# A nanobody on the sheet of a DUF2218 protein

The surface this nanobody covers is a face of β-strands and their adjoining loops in a DUF2218 domain-containing protein from Corynebacterium. Threonines and hydrophobic side chains occupy the middle, with acidic residues and an arginine around the rim. All structures and binding effects described here are computed, and none is measured.

Target sequence: MLYSHALVLTQRPARYGKQMAAHFAHKLETSWDGEMGTLLFVGRGKDCDDPRFAYEGTAVVTMTCVEQGLDIVIDAPEELLSRFEGVVVRHLVRFGASEDLAVTFEQKQRAE

Starting nanobody: EVQLVESGGGLVQPGGSLRLSCAASGSLNRIVLMAWYRQAPGKGRELVAGIFSGGKKVYADSVKGRFTISRDNAKNTLYLQMNSLRPEDTAVYYCAFYDRPARGGLVESYWGQGTLVTVSS

This is the structural model for those sequences.
């Protein structure tokens, strides 16, 4: 079962984690506790007239403050992984433009 | 290793009620989300309800007002109370726990094998 992972190197992981959760709170169910948070992307079907929700399935994005920065895991159906990698990259790069924040995802297989 | 086992499924008439349980065994460290998903024949798996670690609950629009998600204070058992069941609720129901293991490991998802709910006359 594939998942997507990125370690975003920064001295300000909590700032970006909180900012991500706050940004999406108007459209999604989100959480942030100061060290860890979740974005819950729920599709409304491929026929949904809002393209932001026009997919099947659910993506659970978790963000965790770690020593080196912000650790991000995307748990979603394989066909949605690249979509939500793109969503996360685009927003974090914009939010972190002043420090040239780099976000690179790797798709990994879960141990069974 | 963490293992999840669902129970409580069965055959029920429209308008009836069922209570699903999901028991976790093994070591969980820092749970981020506990959720119920369902999958009807020929369809994708969809989120039904979830509880974030802070206690906030979320529900699919199709089940709001009819289903209630809850957990044991020990945090190893997840429940779904399903009232006013409809034929459209027929599916295999899966529980999933999203947990960050100790020592800074990546968030992992654990899934049960599913319990069948059939709503039919």
């Amino acid at each position: 079962m594939l998942y997507s992972h990125a370690l975003v190197l920064t001295q300000r992981p909590a700032r970006y984690g909180k900012q991500m959760a706050a940004h999406f709170a108007h459209k999604l169910e989100t959480s942030w506790d100061g060290e860890m948070g979740t974005l819950l992307f729920v599709g409304r079907g491929k026929d949904c007239d809002d393209p932001r929700f026009a997919y099947e399935g659910t993506a659970v994005v978790t963000m965790t403050c770690v020593e080196q920065g912000l650790d991000i895991v995307i748990d979603a159906p394989e066909e949605l992984l690249s979509r939500f990698e793109g969503v996360v990259v685009r927003h974090l790069v914009r939010f972190g433009a002043s420090e040239d924040l780099a976000v690179t995802f790797e798709q990994k297989q879960r141990a069974e | 290793e963490v293992q999840l086992v669902e129970s409580g499924g069965g055959l029920v008439q429209p308008g009836g009620s069922l209570r699903l349980s999901c028991a976790a065994s093994g070591s969980l460290n820092r749970i981020v989300l506990m959720a119920w998903y369902r999958q009807a024949p020929g369809k994708g798996r969809e989120l039904v309800a979830g509880i974030f670690s802070g206690g906030k609950k979320v529900y699919a629009d199709s089940v709001k007002g009819r289903f209630t998600i809850s957990r044991d204070n020990a945090k190893n058992t997840l429940y779904l109370q399903m009232n006013s069941l409809r034929p459209e609720d027929t599916a295999v129901y899966y529980c999933a726990f999203y947990d960050r293991p100790a020592r800074g490991g990546l968030v992992e998802s654990y899934w049960g094998q599913g319990t069948l709910v059939t709503v039919s006359s």

Numbering runs sequentially along each chain, not by an antibody scheme. Initially, the binder's CDR1 lies by target Asp33, Glu35, Met36 and Val60, CDR2 covers the stretch from Glu29 to Ser31 along with Thr38 and Leu40, and CDR3 reaches across to Tyr3, Asp75 and Arg110. Each candidate is built on, and compared with, the best design so far, which I call the reference. Substitutions are always in the binder.

## F52Y and R100F

The predicted effect of F52Y with R100F is a large reduction in binding. In the reference, binder Phe52 rests against target Glu29, Ser31, Thr38 and Leu40, while binder Arg100 lies along Met36 and hydrogen-bonds to Thr64. The candidate cannot be placed reliably, so there are no new contacts to read. An added hydroxyl at 52 or a rigid, uncharged ring at 100 might be responsible, but the pair does not tell us which.

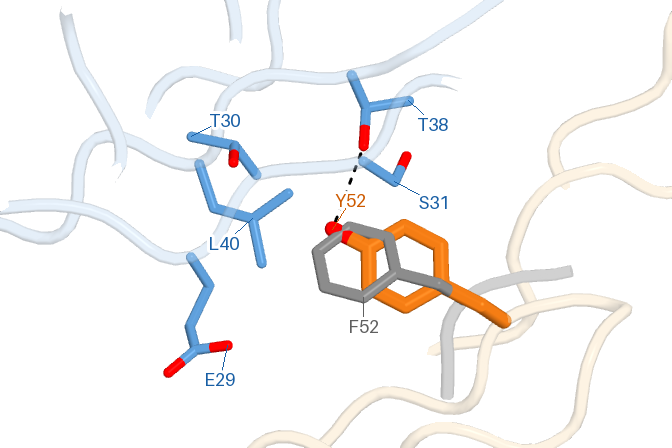
F52Y near target Glu29, Ser31, Thr38 and Leu40, with the old side chain gray, the new one orange and target residues blue. Throughout, dashed lines are the polar contacts of just the one model drawn; the text counts only contacts that most of the models share.

## F52T and V58F

F52T with V58F is expected to weaken the complex greatly. Again, no trustworthy binding mode emerges. Threonine would cover much less of the target than Phe52 does, and a ring replacing binder Val58 might crowd target Glu29. Either or both could contribute, and the starting design remains the reference.

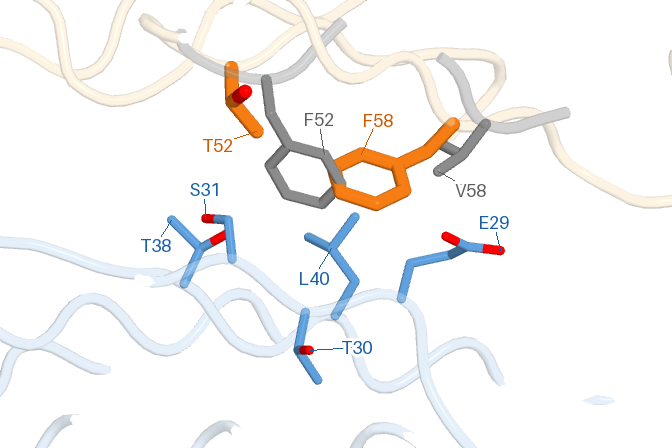
F52T and V58F with target Glu29, Thr30, Ser31, Thr38 and Leu40.

## L106R

In silico, the affinity of the L106R candidate falls far below the reference. Binder Leu106 sits against target Tyr3, His5 and Val73, whereas the arginine version has no dependable placement. I infer that this largely nonpolar patch accepts a charge poorly, particularly with target Lys108 and Arg110 nearby.

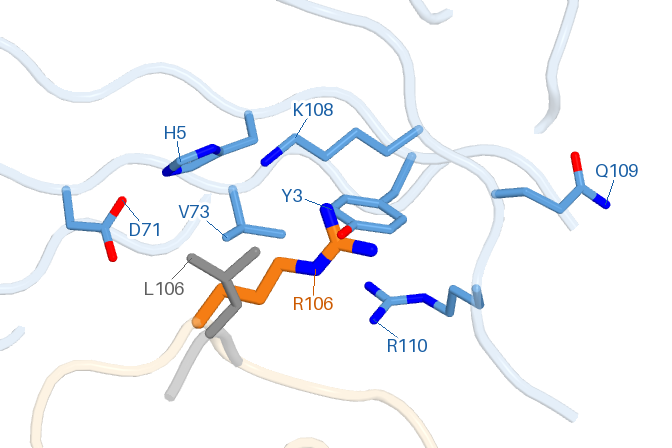
L106R, laid onto the earlier design's pose, with target Tyr3, His5, Val73, Lys108 and Arg110.

## V58P and G105P

V58P with G105P yields a binder predicted to grip the target more firmly. Binder Val58 touches target Glu29, and Pro58 keeps that contact while reaching Leu40. Gly105 has no persistent partner, and Pro105 only grazes target Asp71. The gain comes despite a lost salt bridge between binder Lys56 and Glu29. Extra packing or a stiffer backbone could explain it, though neither proline is tested alone here. Both carry forward into the new reference.

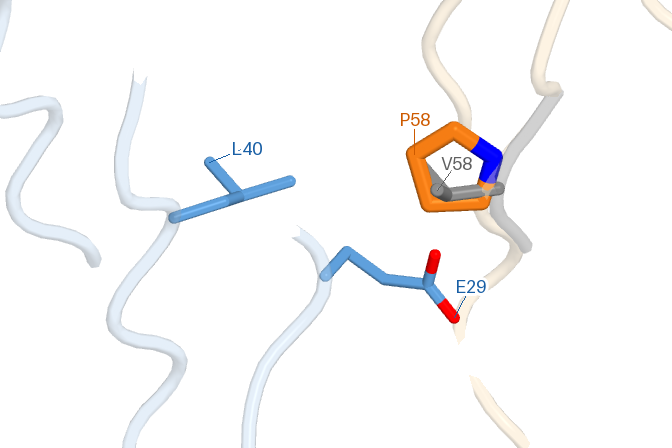
V58P beside target Glu29 and Leu40.

## R30S

The modeled complex suggests that R30S loosens binding severely. Binder Arg30 forms salt bridges with target Asp33 and Glu35 and leans on Met36. Serine, short and neutral, loses the bridges and merely brushes the methionine. This acidic loop appears to need a long, positively charged partner, and Arg30 stays.

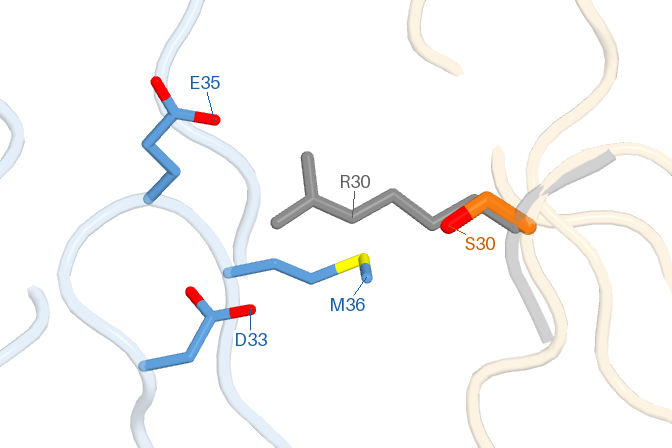
R30S with target Asp33, Glu35 and Met36.

## V107I

The sequence containing V107I is predicted to bind more loosely. Like valine, binder Ile107 contacts target Thr62 and makes a backbone hydrogen bond to Arg110, and it also reaches Val73. The contacts do not explain the decline. Valine is retained.

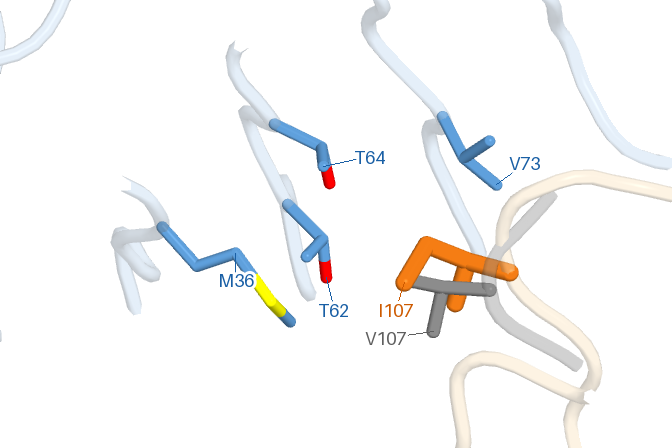
V107I among target Met36, Thr62, Thr64 and Val73.

## G54D

The computed effect of G54D on binding is an improvement. Binder Gly54 makes no lasting contact, but aspartate settles against target Ser31 and hydrogen-bonds to it. Binder Ser53 gains a hydrogen bond to target Asp33, and binder Ser109 one to Arg110, while binder Leu47 leaves target Leu40. A short acceptor suits a serine hydroxyl, and it probably helps seat CDR2 on this strand. This candidate becomes the reference.

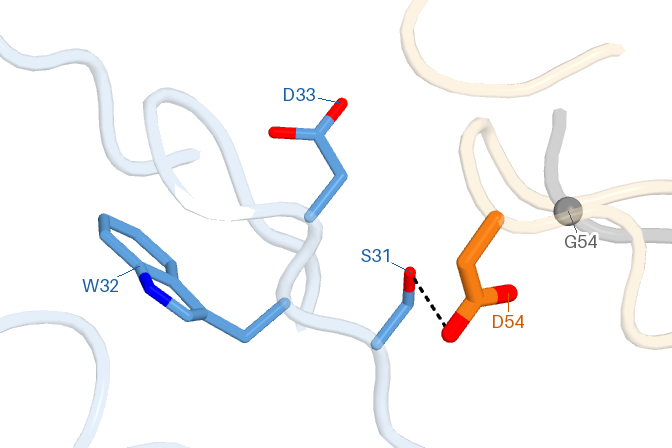
G54D alongside target Ser31, Trp32 and Asp33.

## V107I with Asp54 present

In this background, V107I is expected to leave the complex about as stable as the reference. Isoleucine again adds target Val73 to the Thr62 and Arg110 contacts, and binder Pro105 now meets target Val66. The extra methylene brings no predicted benefit in either background, so valine stays.

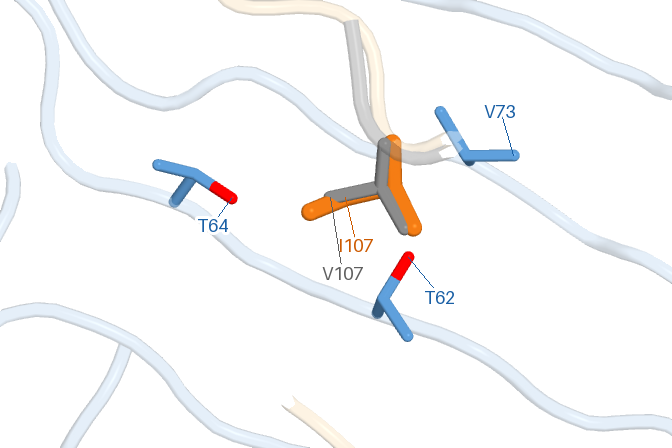
V107I with target Thr62, Thr64 and Val73.

## P58N

In silico, P58N lowers affinity relative to the reference. Binder Asn58 touches target Glu29 and Leu40 just as proline does, and binder Leu47 regains Leu40. The losses lie elsewhere in CDR2: Phe52 leaves target Thr30, and Ser53 and Asp54 lose their hydrogen bonds to target Asp33 and Ser31. Proline, which is kept, may therefore help by holding its neighbors in position.

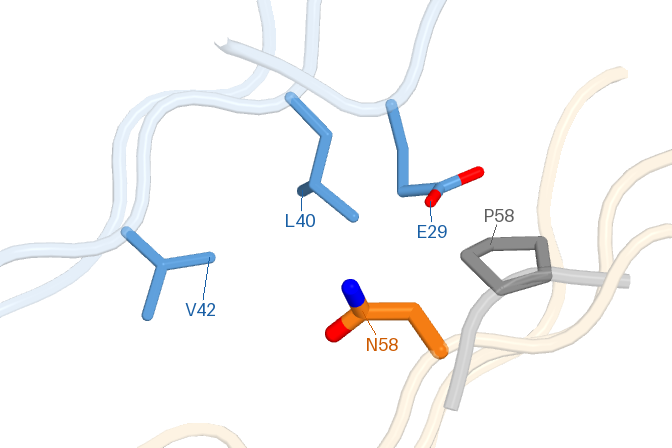
P58N near target Glu29, Leu40 and Val42.

## F52L and D54N

F52L with D54N gives a binder predicted to hold about as firmly as the reference. Binder Leu52 keeps target Glu29 and Thr30 but gives up Ser31, Thr38 and Leu40. Binder Asn54 stays against Ser31, with its hydrogen bond now going to the Thr30 backbone. Binder Ser53 loses target Asp33, while binder Leu47 picks up Leu40 and Thr58, perhaps compensating. A ring at 52 is thus dispensable in this pairing, but the reference is unchanged.

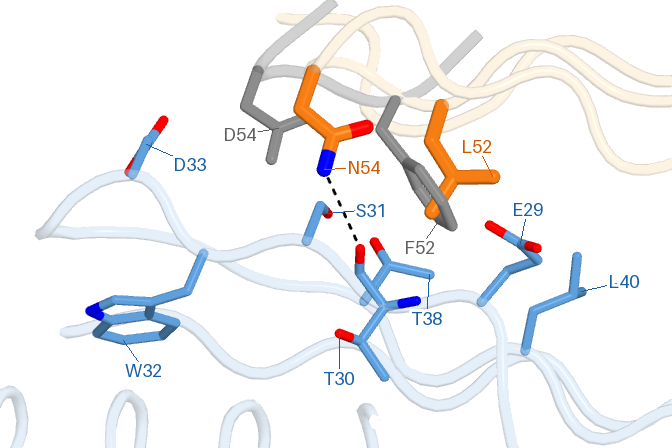
F52L and D54N with target Glu29, Thr30, Ser31, Thr38 and Leu40.

## S109R

The model suggests that S109R makes little difference to binding. Binder Ser109 hydrogen-bonds to target Arg110. Arginine instead forms a salt bridge with target Asp75, which also gains a hydrogen bond from binder Tyr98, but it presses a like charge against Arg110. That residue loses its bonds to binder Glu108 and the Val107 backbone, and binder Tyr37 leaves target Thr58. Gains and losses seem to cancel, and serine stays.

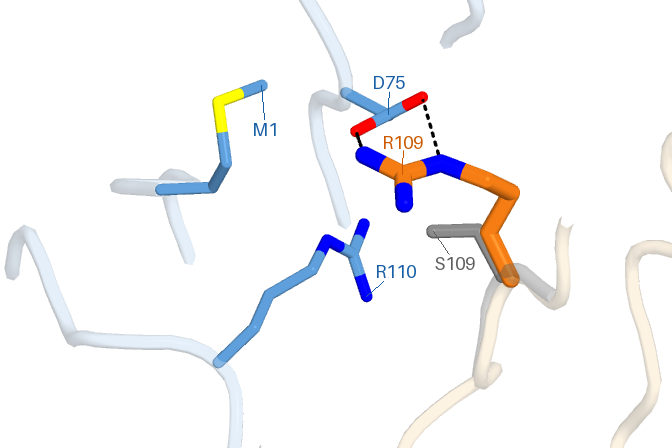
S109R with target Met1, Asp75 and Arg110.

## R100K

The sequence containing R100K is computed to bind about as tightly as the reference. Binder Arg100 here lies against target Met36 and Thr64 and hydrogen-bonds to the Cys65 backbone. Lysine keeps only Thr64, so the other contacts appear to add little when a long, basic side chain remains. Arginine is retained.

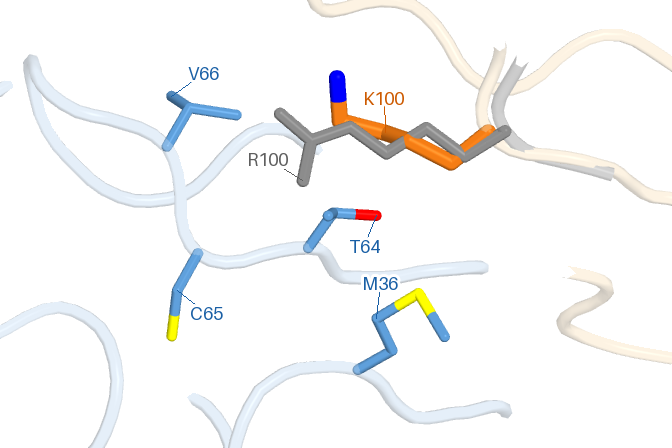
R100K beside target Met36, Thr64, Cys65 and Val66.

## L33H

The predicted effect of L33H is a steep drop in binding. Binder Leu33 makes a hydrophobic contact with target Val60, whereas histidine only skims Thr38, Leu40 and Val60. A new contact between binder Val107 and target Val73 does not make up for it. A flat, polar imidazole probably fits this nonpolar center poorly and is costly to strip of water. Leucine stays.

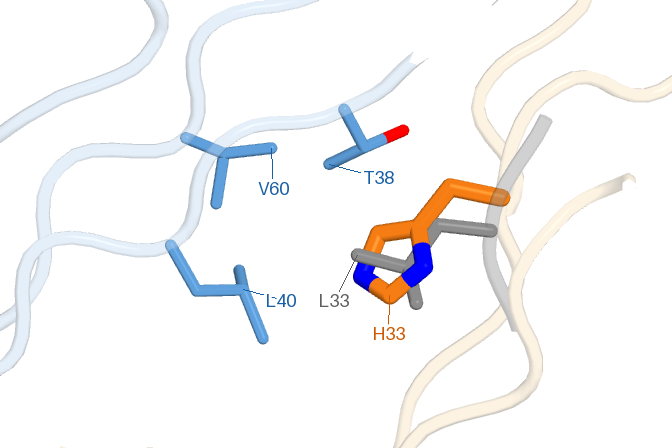
L33H facing target Thr38, Leu40 and Val60.

## L106W

L106W is expected to leave the strength of the complex essentially unchanged. Binder Trp106 preserves leucine's contacts with target Tyr3, His5 and Val73, hydrogen-bonds to Tyr3 and reaches Lys108. Meanwhile, binder Tyr37 loses target Thr58, and the binder's Val107 backbone loses Arg110. Taken with L106R, this suggests that the patch tolerates bulk better than positive charge. Leu106 remains in the reference.

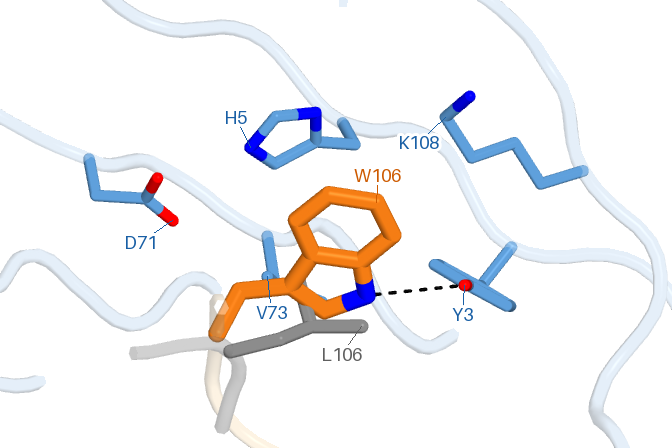
L106W among target Tyr3, His5, Val73 and Lys108.

## Y98R and V107N

In silico, Y98R with V107N cuts affinity sharply. Binder Tyr98 lies against target Val60 and Asp75. Arginine leaves Val60, bridges to Asp75, hydrogen-bonds to Thr62 and touches Val73, but sits near the like charge of Arg110. Binder Asn107 trades valine's contacts with Thr62 and Arg110 for hydrogen bonds to Thr64 and Asp71.

Binder Leu47, Pro105 and Trp111 gain contacts, but Leu33 loses target Val60, Tyr37 loses Thr58, and Glu108 loses its salt bridge. The new polar bonds seem a poor exchange for central packing, although the cost cannot be assigned to either substitution alone. Neither is kept.

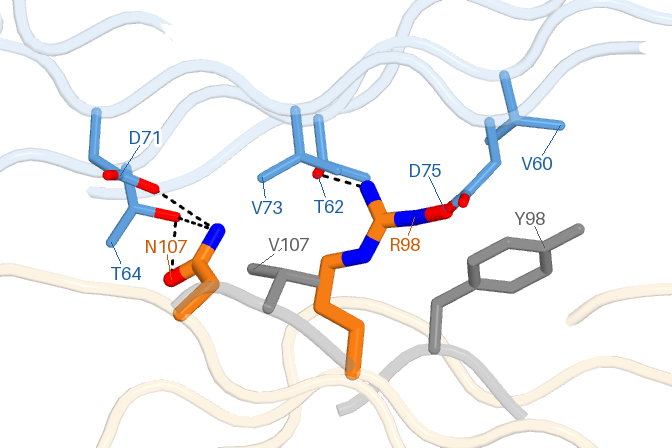
Y98R and V107N with target Val60, Thr62, Thr64, Asp71, Val73 and Asp75.

## V32A

V32A yields a binder predicted to grip more firmly than the reference. Binder Val32 touches target Met36 and Thr62, and alanine keeps only Met36. Binder Val107 gains target Val73 while losing its backbone hydrogen bond to Arg110. Removing the branched side chain may let the loops settle more comfortably, but the contacts alone do not account for the gain. Ala32 is carried forward.

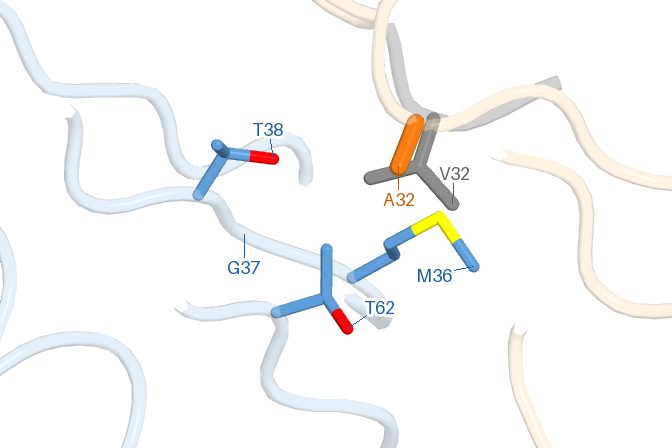
V32A with target Met36, Gly37, Thr38 and Thr62.

## What this target wants from a binder

The best design combines V32A, G54D, V58P and G105P. It is predicted to bind far better than the start, and its interface is modeled with confidence.

Final nanobody: EVQLVESGGGLVQPGGSLRLSCAASGSLNRIALMAWYRQAPGKGRELVAGIFSDGKKPYADSVKGRFTISRDNAKNTLYLQMNSLRPEDTAVYYCAFYDRPARGPLVESYWGQGTLVTVSS

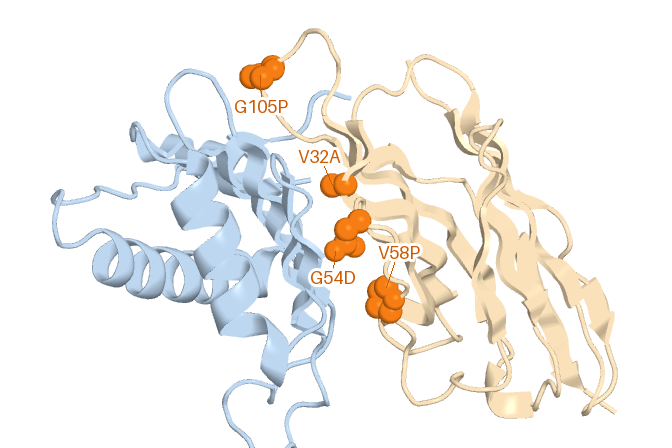
The whole final complex, with the target pale blue, the binder pale orange and side chains that differ from the start as orange spheres.

The predictions favor nonpolar cover for the sheet, held at its edges by well-placed polar groups. The clearest anchors are binder Arg30 against target Asp33 and Glu35, Leu33 on Val60, and a hydrophobic residue at 106, leucine or tryptophan, against Tyr3, His5 and Val73. Binder Tyr98 and Val107 complete the central cover in the final model, and Glu108 pairs with target Arg110.

In the binder's CDR2, the predictions favor a short hydrogen-bonding side chain at 54 facing target Ser31, proline at 58 and a hydrophobic residue at 52. Alanine is preferred to valine at 32, and lysine serves as well as arginine at 100. Pro105 is retained without independent evidence of its value.

They argue against removing Arg30, putting histidine at 33 or arginine at 106, and making 98 and 107 more polar together. The pairs F52Y with R100F and F52T with V58F are also best avoided. Added contacts at 106, 107 and 109 do not in themselves improve predicted binding, so each substitution is best judged by what the whole interface gains and gives up.